Side-chain changes in a nanobody against an SCP-2 family protein

The target is an SCP-2 sterol transfer family protein from Desulfoluna, possibly a single domain of it.

Target sequence: MNFFKRRLIEHRVKGAVGLINSRAMDLFLETLLSLMRFAFILDRDFRRNIEGFQGRYAFTSRDGRIAASALFDGSRMKVKNRAVDEADVTIVFKDGKALRRFLFSENPDIIKAILDNEISYTGNLNYLAKFAYMAKHLQLNFAS

Starting nanobody and first reference, numbered sequentially along the chain: EVQLVESGGGLVQAGGSLRLSCVASGIDIKKSQIAWYRQPPGNERDWVATILKDQLYYADSVKGRFTVSRDNAKNTLYLQMNSLEPEDTATYYCWDNKRKIWGQGTLVTVSS

This is the structural model for those sequences.
């Protein structure tokens, strides 16, 4: 992804989030996960993060307005617009604003977010750490 | 196939109590994220409460007054509403997050 396309996408996404409710945040999350999948296709170094990794992530909110899944099968990532039942970890955001605050944080901190009642989870905490690492890696790529 | 059916609505005096039921078919409510929403007359639907497996979440406006419970054998979700106020007047709906489906709703009217 070249510099101009990256900046245009970030600008449009930030503008949309500032104007729209939980439904917009659901679309934003799906879009972000799709961009993450796209980065795995284009960037060999980024793809290394998922080689041999299997994991099923569900993302939802307490009000049920956010629903997405990221599925890793050891070689690729799939994105779904719903929360799958058999997730290794389900990450539950308080609401769309909590999702926005977490995604736009300079240094996302899962533990702090849980302590602040912004995020809760069910399932295996180790998968949360892997997701946080991948999200931070993606953020650094866009910042360059 | 997949269906949510709410019941138990009615007219109740302020300070009273009412229990709503949401009977699910075609899904296993134990494994699902199901939410209660309400739509006051002339307004948008507002989130009330959610059950996700064994985790319970409540909107601030109903905390301490409303309780969600589940009967897995009957595949039914309950909303126990206590200390009802006129502002609680609304049509109450179940929402299945996974399948993006609503029930038909049940009307609750709280009079002064």
């Amino acid at each position: 992804m070249n510099f101009f396309k990256r900046r245009l996408i970030e600008h449009r996404v930030k503008g949309a989030v500032g104007l729209i409710n939980s439904r917009a945040m659901d679309l934003f999350l799906e879009t972000l996960l799709s961009l993450m999948r796209f980065a795995f296709i284009l960037d060999r170094d980024f793809r290394r993060n998922i080689e041999g990794f299997q994991g099923r992530y569900a993302f939802t909110s307490r009000d049920g307005r956010i629903a997405a899944s990221a599925l890793f099968d050891g070689s690729r990532m799939k994105v779904k617009n719903r929360a799958v039942d058999e997730a290794d970890v389900t990450i539950v955001f308080k609401d769309g604003k909590a999702l926005r605050r977490f995604l736009f944080s300079e240094n996302p901190d899962i533990i702090k977010a849980i302590l602040d009642n912004e995020i809760s989870y069910t399932g295996n905490l180790n998968y949360l750490a892997k997701f946080a690492y991948m999200a931070k890696h993606l953020q650094l790529n866009f910042a360059s | 196939e997949v269906q949510l059916v709410e019941s138990g609505g009615g007219l109740v005096q302020a300070g009273g109590s009412l229990r709503l039921s949401c009977v699910a078919s075609g899904i296993d409510i134990k494994k699902s994220q199901i939410a209660w929403y309400r739509q006051p007359p002339g307004n948008e639907r507002d989130w009330v409460a959610t059950i996700l497996k064994d985790q319970l979440y409540y909107a601030d406006s109903v905390k301490g007054r409303f309780t969600v419970s589940r009967d897995n054998a009957k595949n039914t979700l309950y909303l126990q509403m206590n200390s009802l106020e006129p502002e609680d007047t609304a049509t109450y709906y179940c929402w299945d997050n996974k399948r993006k489906i609503w029930g038909q709703g049940t009307l609750v009217t709280v009079s002064s």

All structures and binding outcomes here are predictions from a modelled interface, not measurements.

Mutant 1. The binder's L52, in CDR2, only grazes target T60, T90 and V92. How would you characterise the impact of L52P on the bound state? Prediction: The bound state is strongly destabilised. No reliable pose emerges. Such light contacts do not explain so large a loss, but proline may distort the CDR2 backbone.

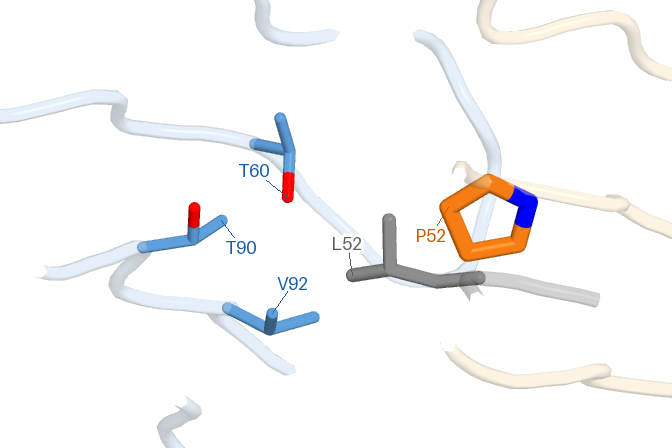
L52P is shown near target T60, T90 and V92, with the old side chain gray, the new one orange and target residues blue. These views use one predicted model apiece and draw its polar contacts as dashes; the discussion ignores those that don't recur across predictions.

Mutant 2. Does L52A, which shortens the same lightly touching leucine, make the binder–target association less stable? Prediction: Yes, association becomes less stable. Again the model finds no dependable pose. Since alanine and proline both fall short, leucine's bulk may help shape the loop.

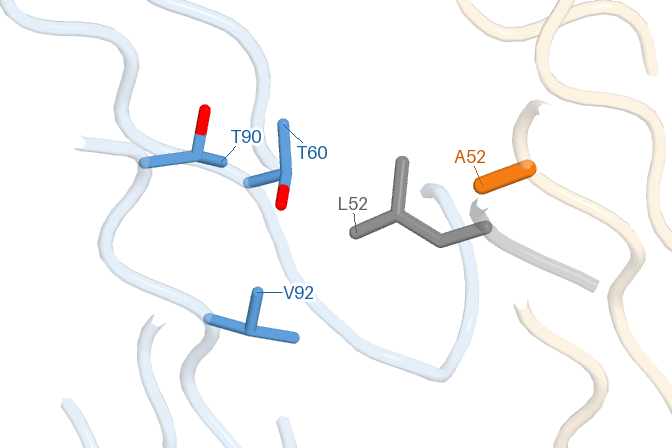
L52A is shown with target T60, T90 and V92.

Mutant 3. In CDR3, the binder's N97 hydrogen-bonds to target T60 and rests against G64. How should N97I be ranked against the reference in binding the target? Prediction: Above the reference, which it replaces. I97 packs against both T60 and G64, suggesting that this spot prefers nonpolar contact to a hydrogen bond. The pose shifts, giving binder K98 and K100 hydrogen bonds to the target backbone at A83 and A67 respectively, while binder Q33 and Y57 give up some contacts.

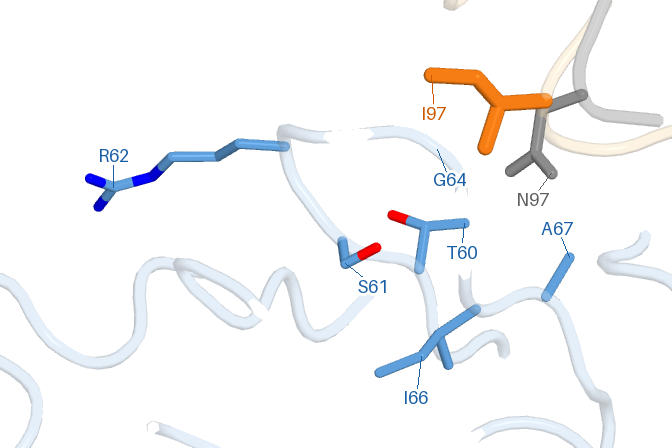
N97I is shown among target T60, S61, R62, G64, I66 and A67.

Mutant 4. The binder's R99, in CDR3, forms a salt bridge with target D85. What does R99L do to the bound state? Prediction: It is strongly destabilised. Leucine finds no lasting partner, the pose moves, and binder Q33 leaves target T60. The charge pair probably helps hold the loop in place.

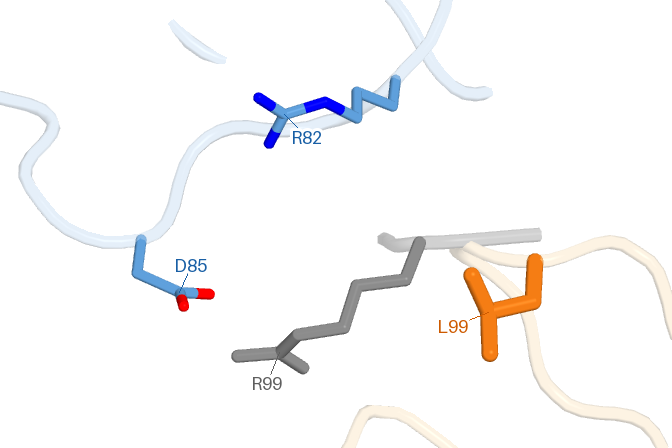
R99L is shown with target R82 and D85.

Mutant 5. The binder's Y57, in CDR2, lies against target R62. Does Y57G make the association less stable? Prediction: No, stability is about the same, and the reference stays. Glycine makes no persistent contact, but binder Q55 gains a hydrogen bond to target S120. Tyrosine's contribution seems small or easily replaced.

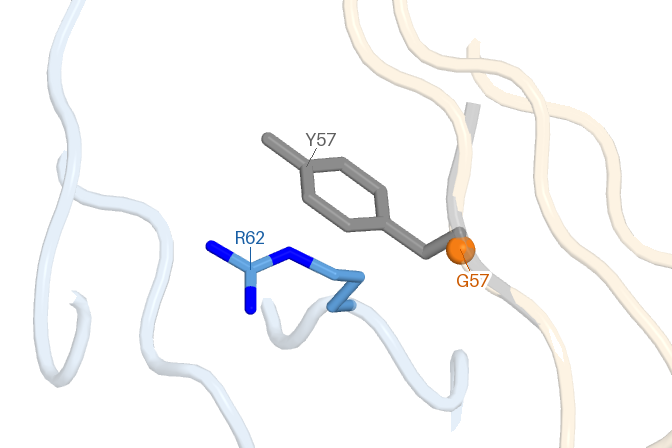
Y57G is shown near target R62, with the old binder laid onto the new pose.

Mutant 6. In CDR3, the binder's K98 touches target A83, shares a backbone hydrogen bond with it, and forms a salt bridge with D85. Where should K98Y rank in binding? Prediction: Level with the reference, which is kept. Tyrosine loses both polar links but spreads over target A83, V84 and D85. Binder Q55 and Y57 gain contacts while Q33 and T50 lose some, so the exchanges appear to cancel.

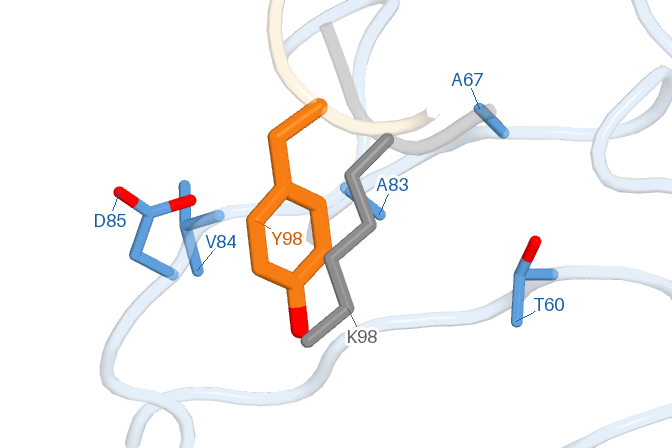
K98Y is shown with target T60, A67, A83, V84 and D85.

Mutant 7. How does R99H, replacing the binder arginine paired with target D85, affect the bound state? Prediction: The bound state is destabilised. Histidine holds no steady contact, and in the shifted pose binder Q33 and I97 come off target T60. Histidine is shorter and mostly uncharged, which probably makes it a poor partner for D85.

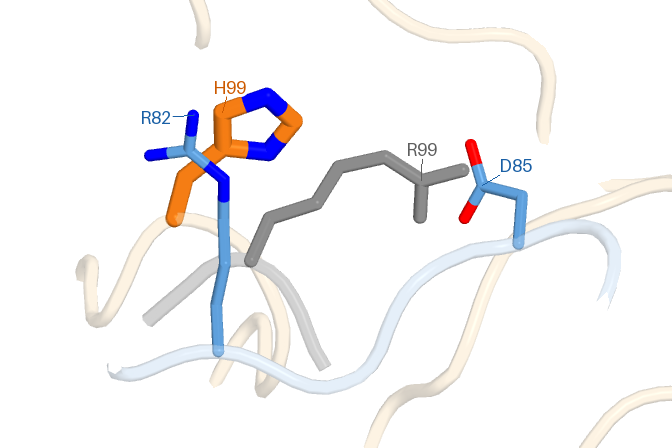
R99H is shown with target R82 and D85.

Mutant 8. The binder's T50, in CDR2, sits against target R62 and hydrogen-bonds to its backbone. Does T50I make the association less stable? Prediction: Yes, far less stable. No convincing pose is found. Isoleucine is branched like threonine but is larger and lacks the hydroxyl, so it may crowd the site as well as forfeit the bond.

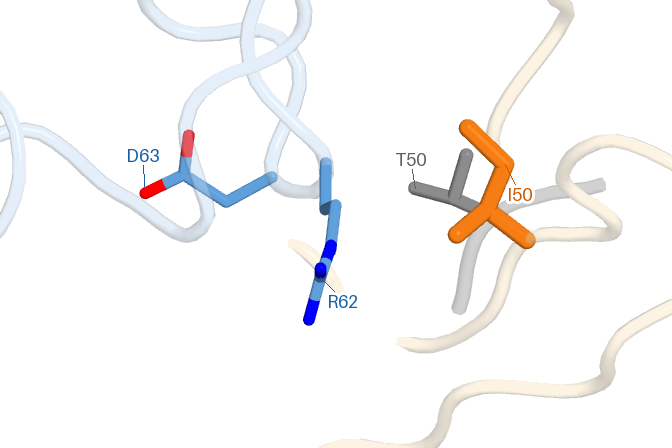
T50I is shown near target R62 and D63, with the mutant laid onto the earlier design's pose.

Mutant 9. T50Y puts an aromatic ring at that same binder position beside target R62. How should it rank in binding? Prediction: Far below the reference. The pose is again uncertain. Tyrosine has a hydroxyl, but presumably too far out to stand in for threonine's, and both results suggest little spare room.

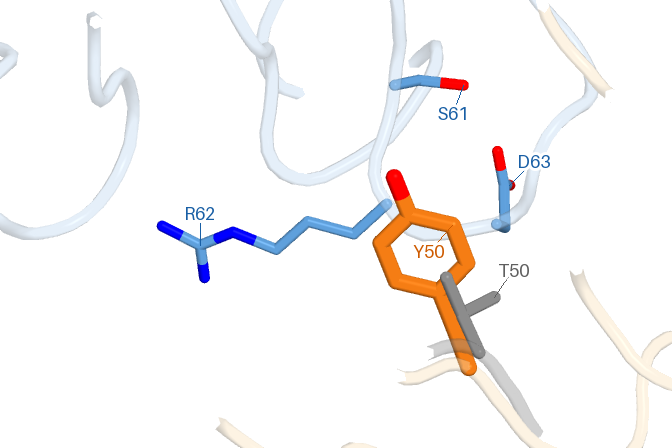
T50Y is shown near target S61, R62 and D63, with the mutant laid onto the earlier design's pose.

Mutant 10. R99G removes the binder side chain that bridges to target D85. How would you characterise its impact on the bound state? Prediction: The bound state is destabilised. Glycine has no stable contact, the pose shifts, and binder Q33 again leaves target T60. Every replacement at 99 loses the salt bridge, the likely common cause, though the contacts do not show why leucine fares worst.

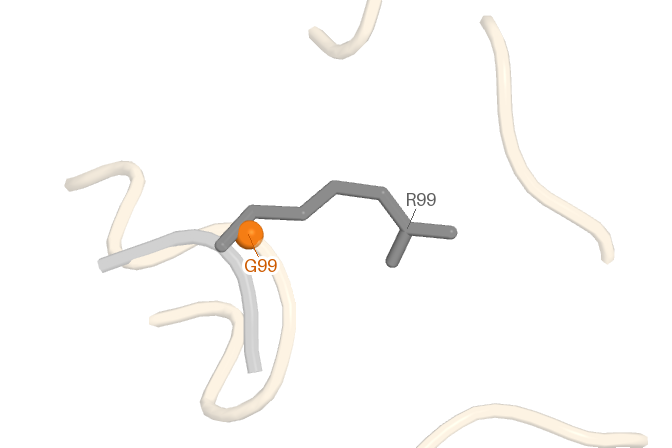
R99G is shown with the old binder laid onto the new pose and no target residue close enough to draw.

Mutant 11. Does Y57K, replacing the binder ring that leans on target R62, make the association less stable? Prediction: Yes, it becomes less stable. Lysine still touches R62 but brings a positive charge close to it. Because glycine is tolerated here, repulsion is a likelier cause than loss of the ring.

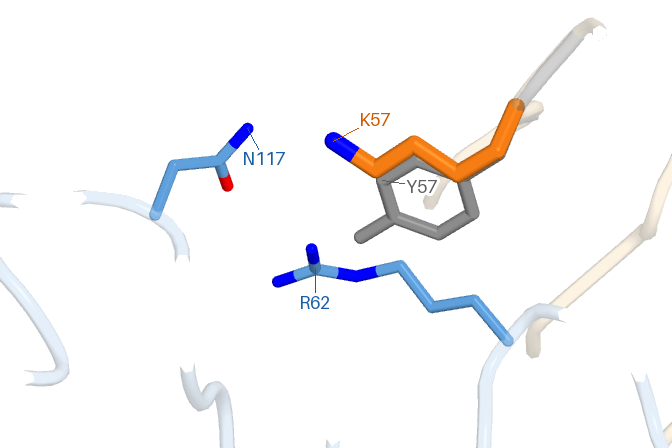
Y57K is shown near target R62 and N117, with the old binder laid onto the new pose.

Mutant 12. K98L replaces the binder lysine that engages target A83 and D85. How should it rank in binding? Prediction: Below the reference. Leucine keeps both interactions with A83 but not the salt bridge. Tyrosine loses that bridge without penalty, so the cause may lie in the shifted pose, where binder I97 leaves target T60 and binder K100 loses its links to target E30 and the A67 backbone.

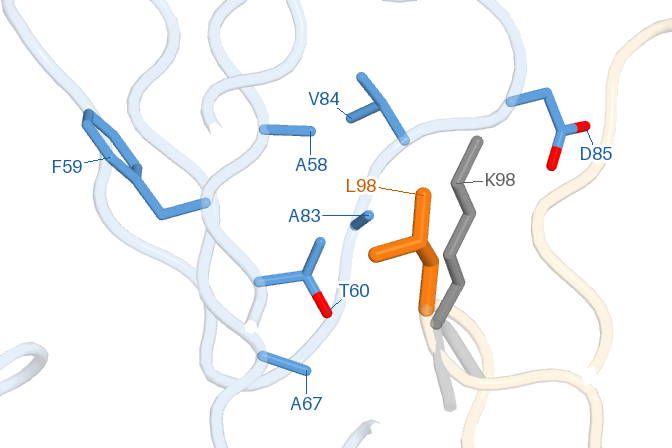
K98L is shown with target residues including T60, A67, A83, V84 and D85.

Mutant 13. The binder's K100, in CDR3, forms salt bridges with target D26 and E30, hydrogen-bonds to the backbone of A67 and N81, and packs against A67. What does K100E do to the bound state? Prediction: It is destabilised. Glutamate keeps none of these contacts, and the pose moves. An acidic patch lined with backbone oxygens probably needs a positive hydrogen-bond donor.

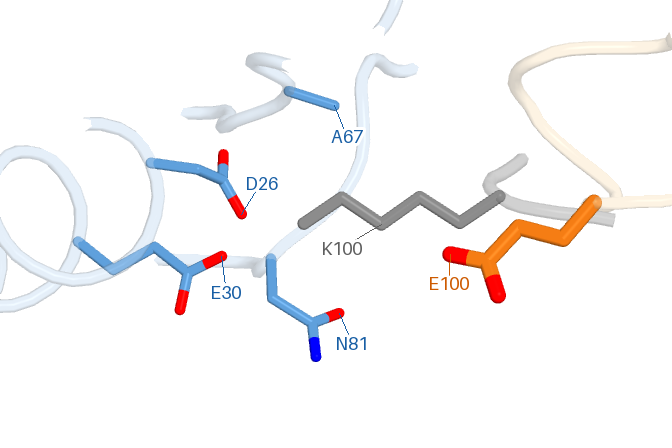
K100E is shown with target D26, E30, A67 and N81.

Mutant 14. Does Y57R, in place of the binder tyrosine touching target R62, make the association less stable? Prediction: Yes, much less stable. The model settles on no trustworthy pose. As with lysine, a positive charge beside R62 is the probable problem.

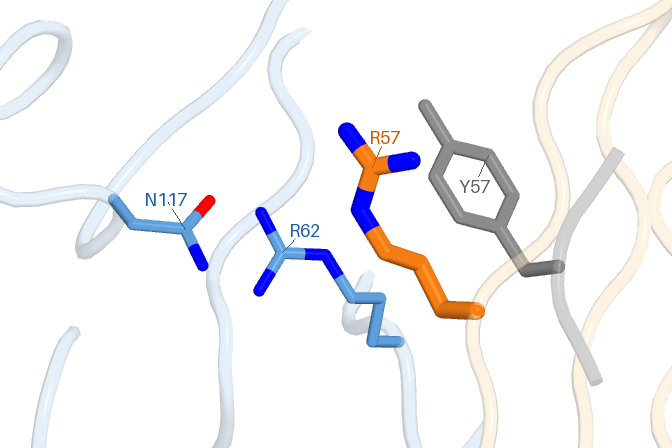
Y57R is shown with target R62 and N117.

Mutant 15. K100S puts a small polar residue where the binder's lysine reaches target D26, E30, A67 and N81. Where should it rank in binding? Prediction: Far below the reference. No reliable pose remains. Serine fares even worse than glutamate, so losing lysine's reach and charge seems costly even without repulsion.

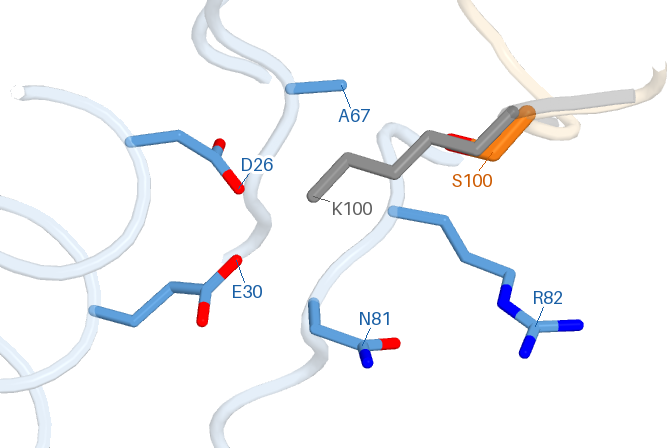
K100S is shown near target D26, E30, A67, N81 and R82, with the mutant laid onto the earlier design's pose.

Mutant 16. Y57W enlarges the binder ring resting on target R62. How would you characterise its impact on the bound state? Prediction: The bound state is stabilised, and this mutant becomes the reference. Tryptophan covers target R62, V92 and S120, probably helping by adding surface without charge. Binder Q33, L52 and Q55 gain contacts with target S61, T122 and Y121 respectively. This apparently outweighs the loss of binder K98's salt bridge and of hydrogen bonds from binder W95 and K100.

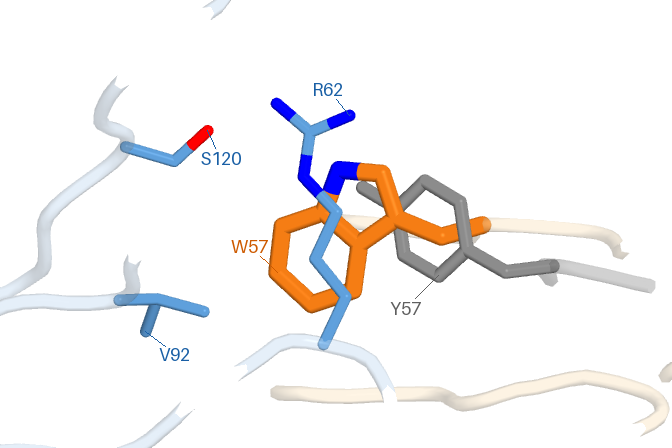
Y57W is shown with target R62, V92 and S120.

Mutant 17. In the current reference, binder K98 retains its packing and backbone bond with target A83 and hydrogen-bonds to T90. Does K98P make the association less stable? Prediction: No, association becomes more stable, and the change is kept. Proline preserves both A83 interactions and gives up the T90 bond. No new contact explains the gain, but proline may stiffen CDR3 in a suitable shape.

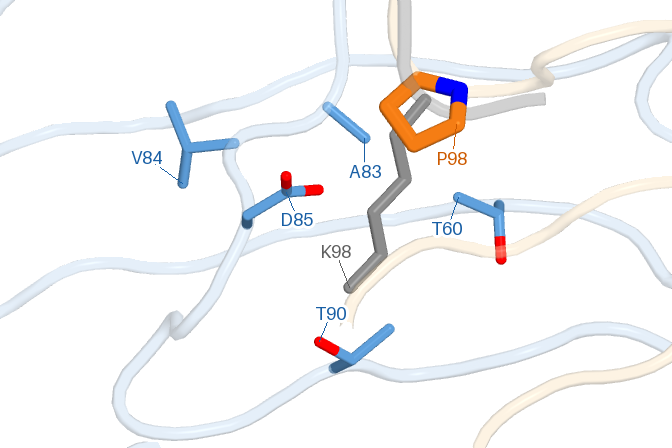
K98P is shown with target T60, A83, V84, D85 and T90.

The best design overall carries N97I + Y57W + K98P. It is predicted to bind far better than the starting nanobody, with a confidently modelled interface.

Final sequence: EVQLVESGGGLVQAGGSLRLSCVASGIDIKKSQIAWYRQPPGNERDWVATILKDQLWYADSVKGRFTVSRDNAKNTLYLQMNSLEPEDTATYYCWDIPRKIWGQGTLVTVSS

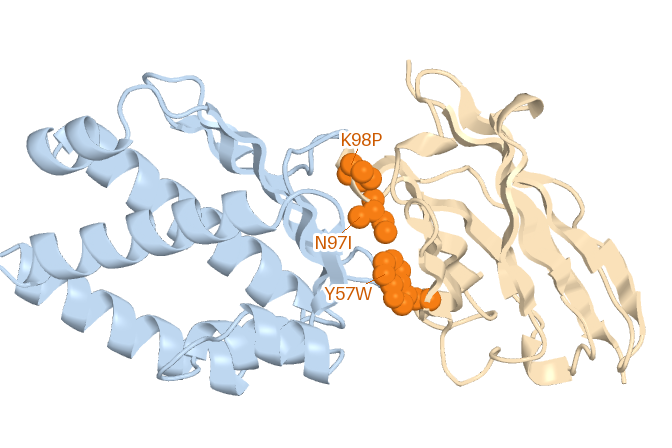
The whole final complex is shown with the target pale blue, the binder pale orange and the changed side chains as orange spheres.

The predictions favor a binder that grips the target's T60–G64 stretch. Binder Q33, Y37 and T50 supply hydrogen bonds there, while W47, W57, W95 and I97 supply packing. Among the positions varied, the preferred side chains are a small hydroxyl-bearing threonine at 50, leucine at 52, a large neutral ring at 57 and a nonpolar isoleucine at 97. Alongside this patch, the models favor proline at 98 against target A83, and long positive side chains at 99 and 100, with arginine facing target D85 and lysine facing D26.

The changes to avoid, by these predictions, are positive charge at 57 beside target R62, extra bulk at 50, alanine or proline at 52, leucine at 98, and loss of the positive charge at 99 or 100.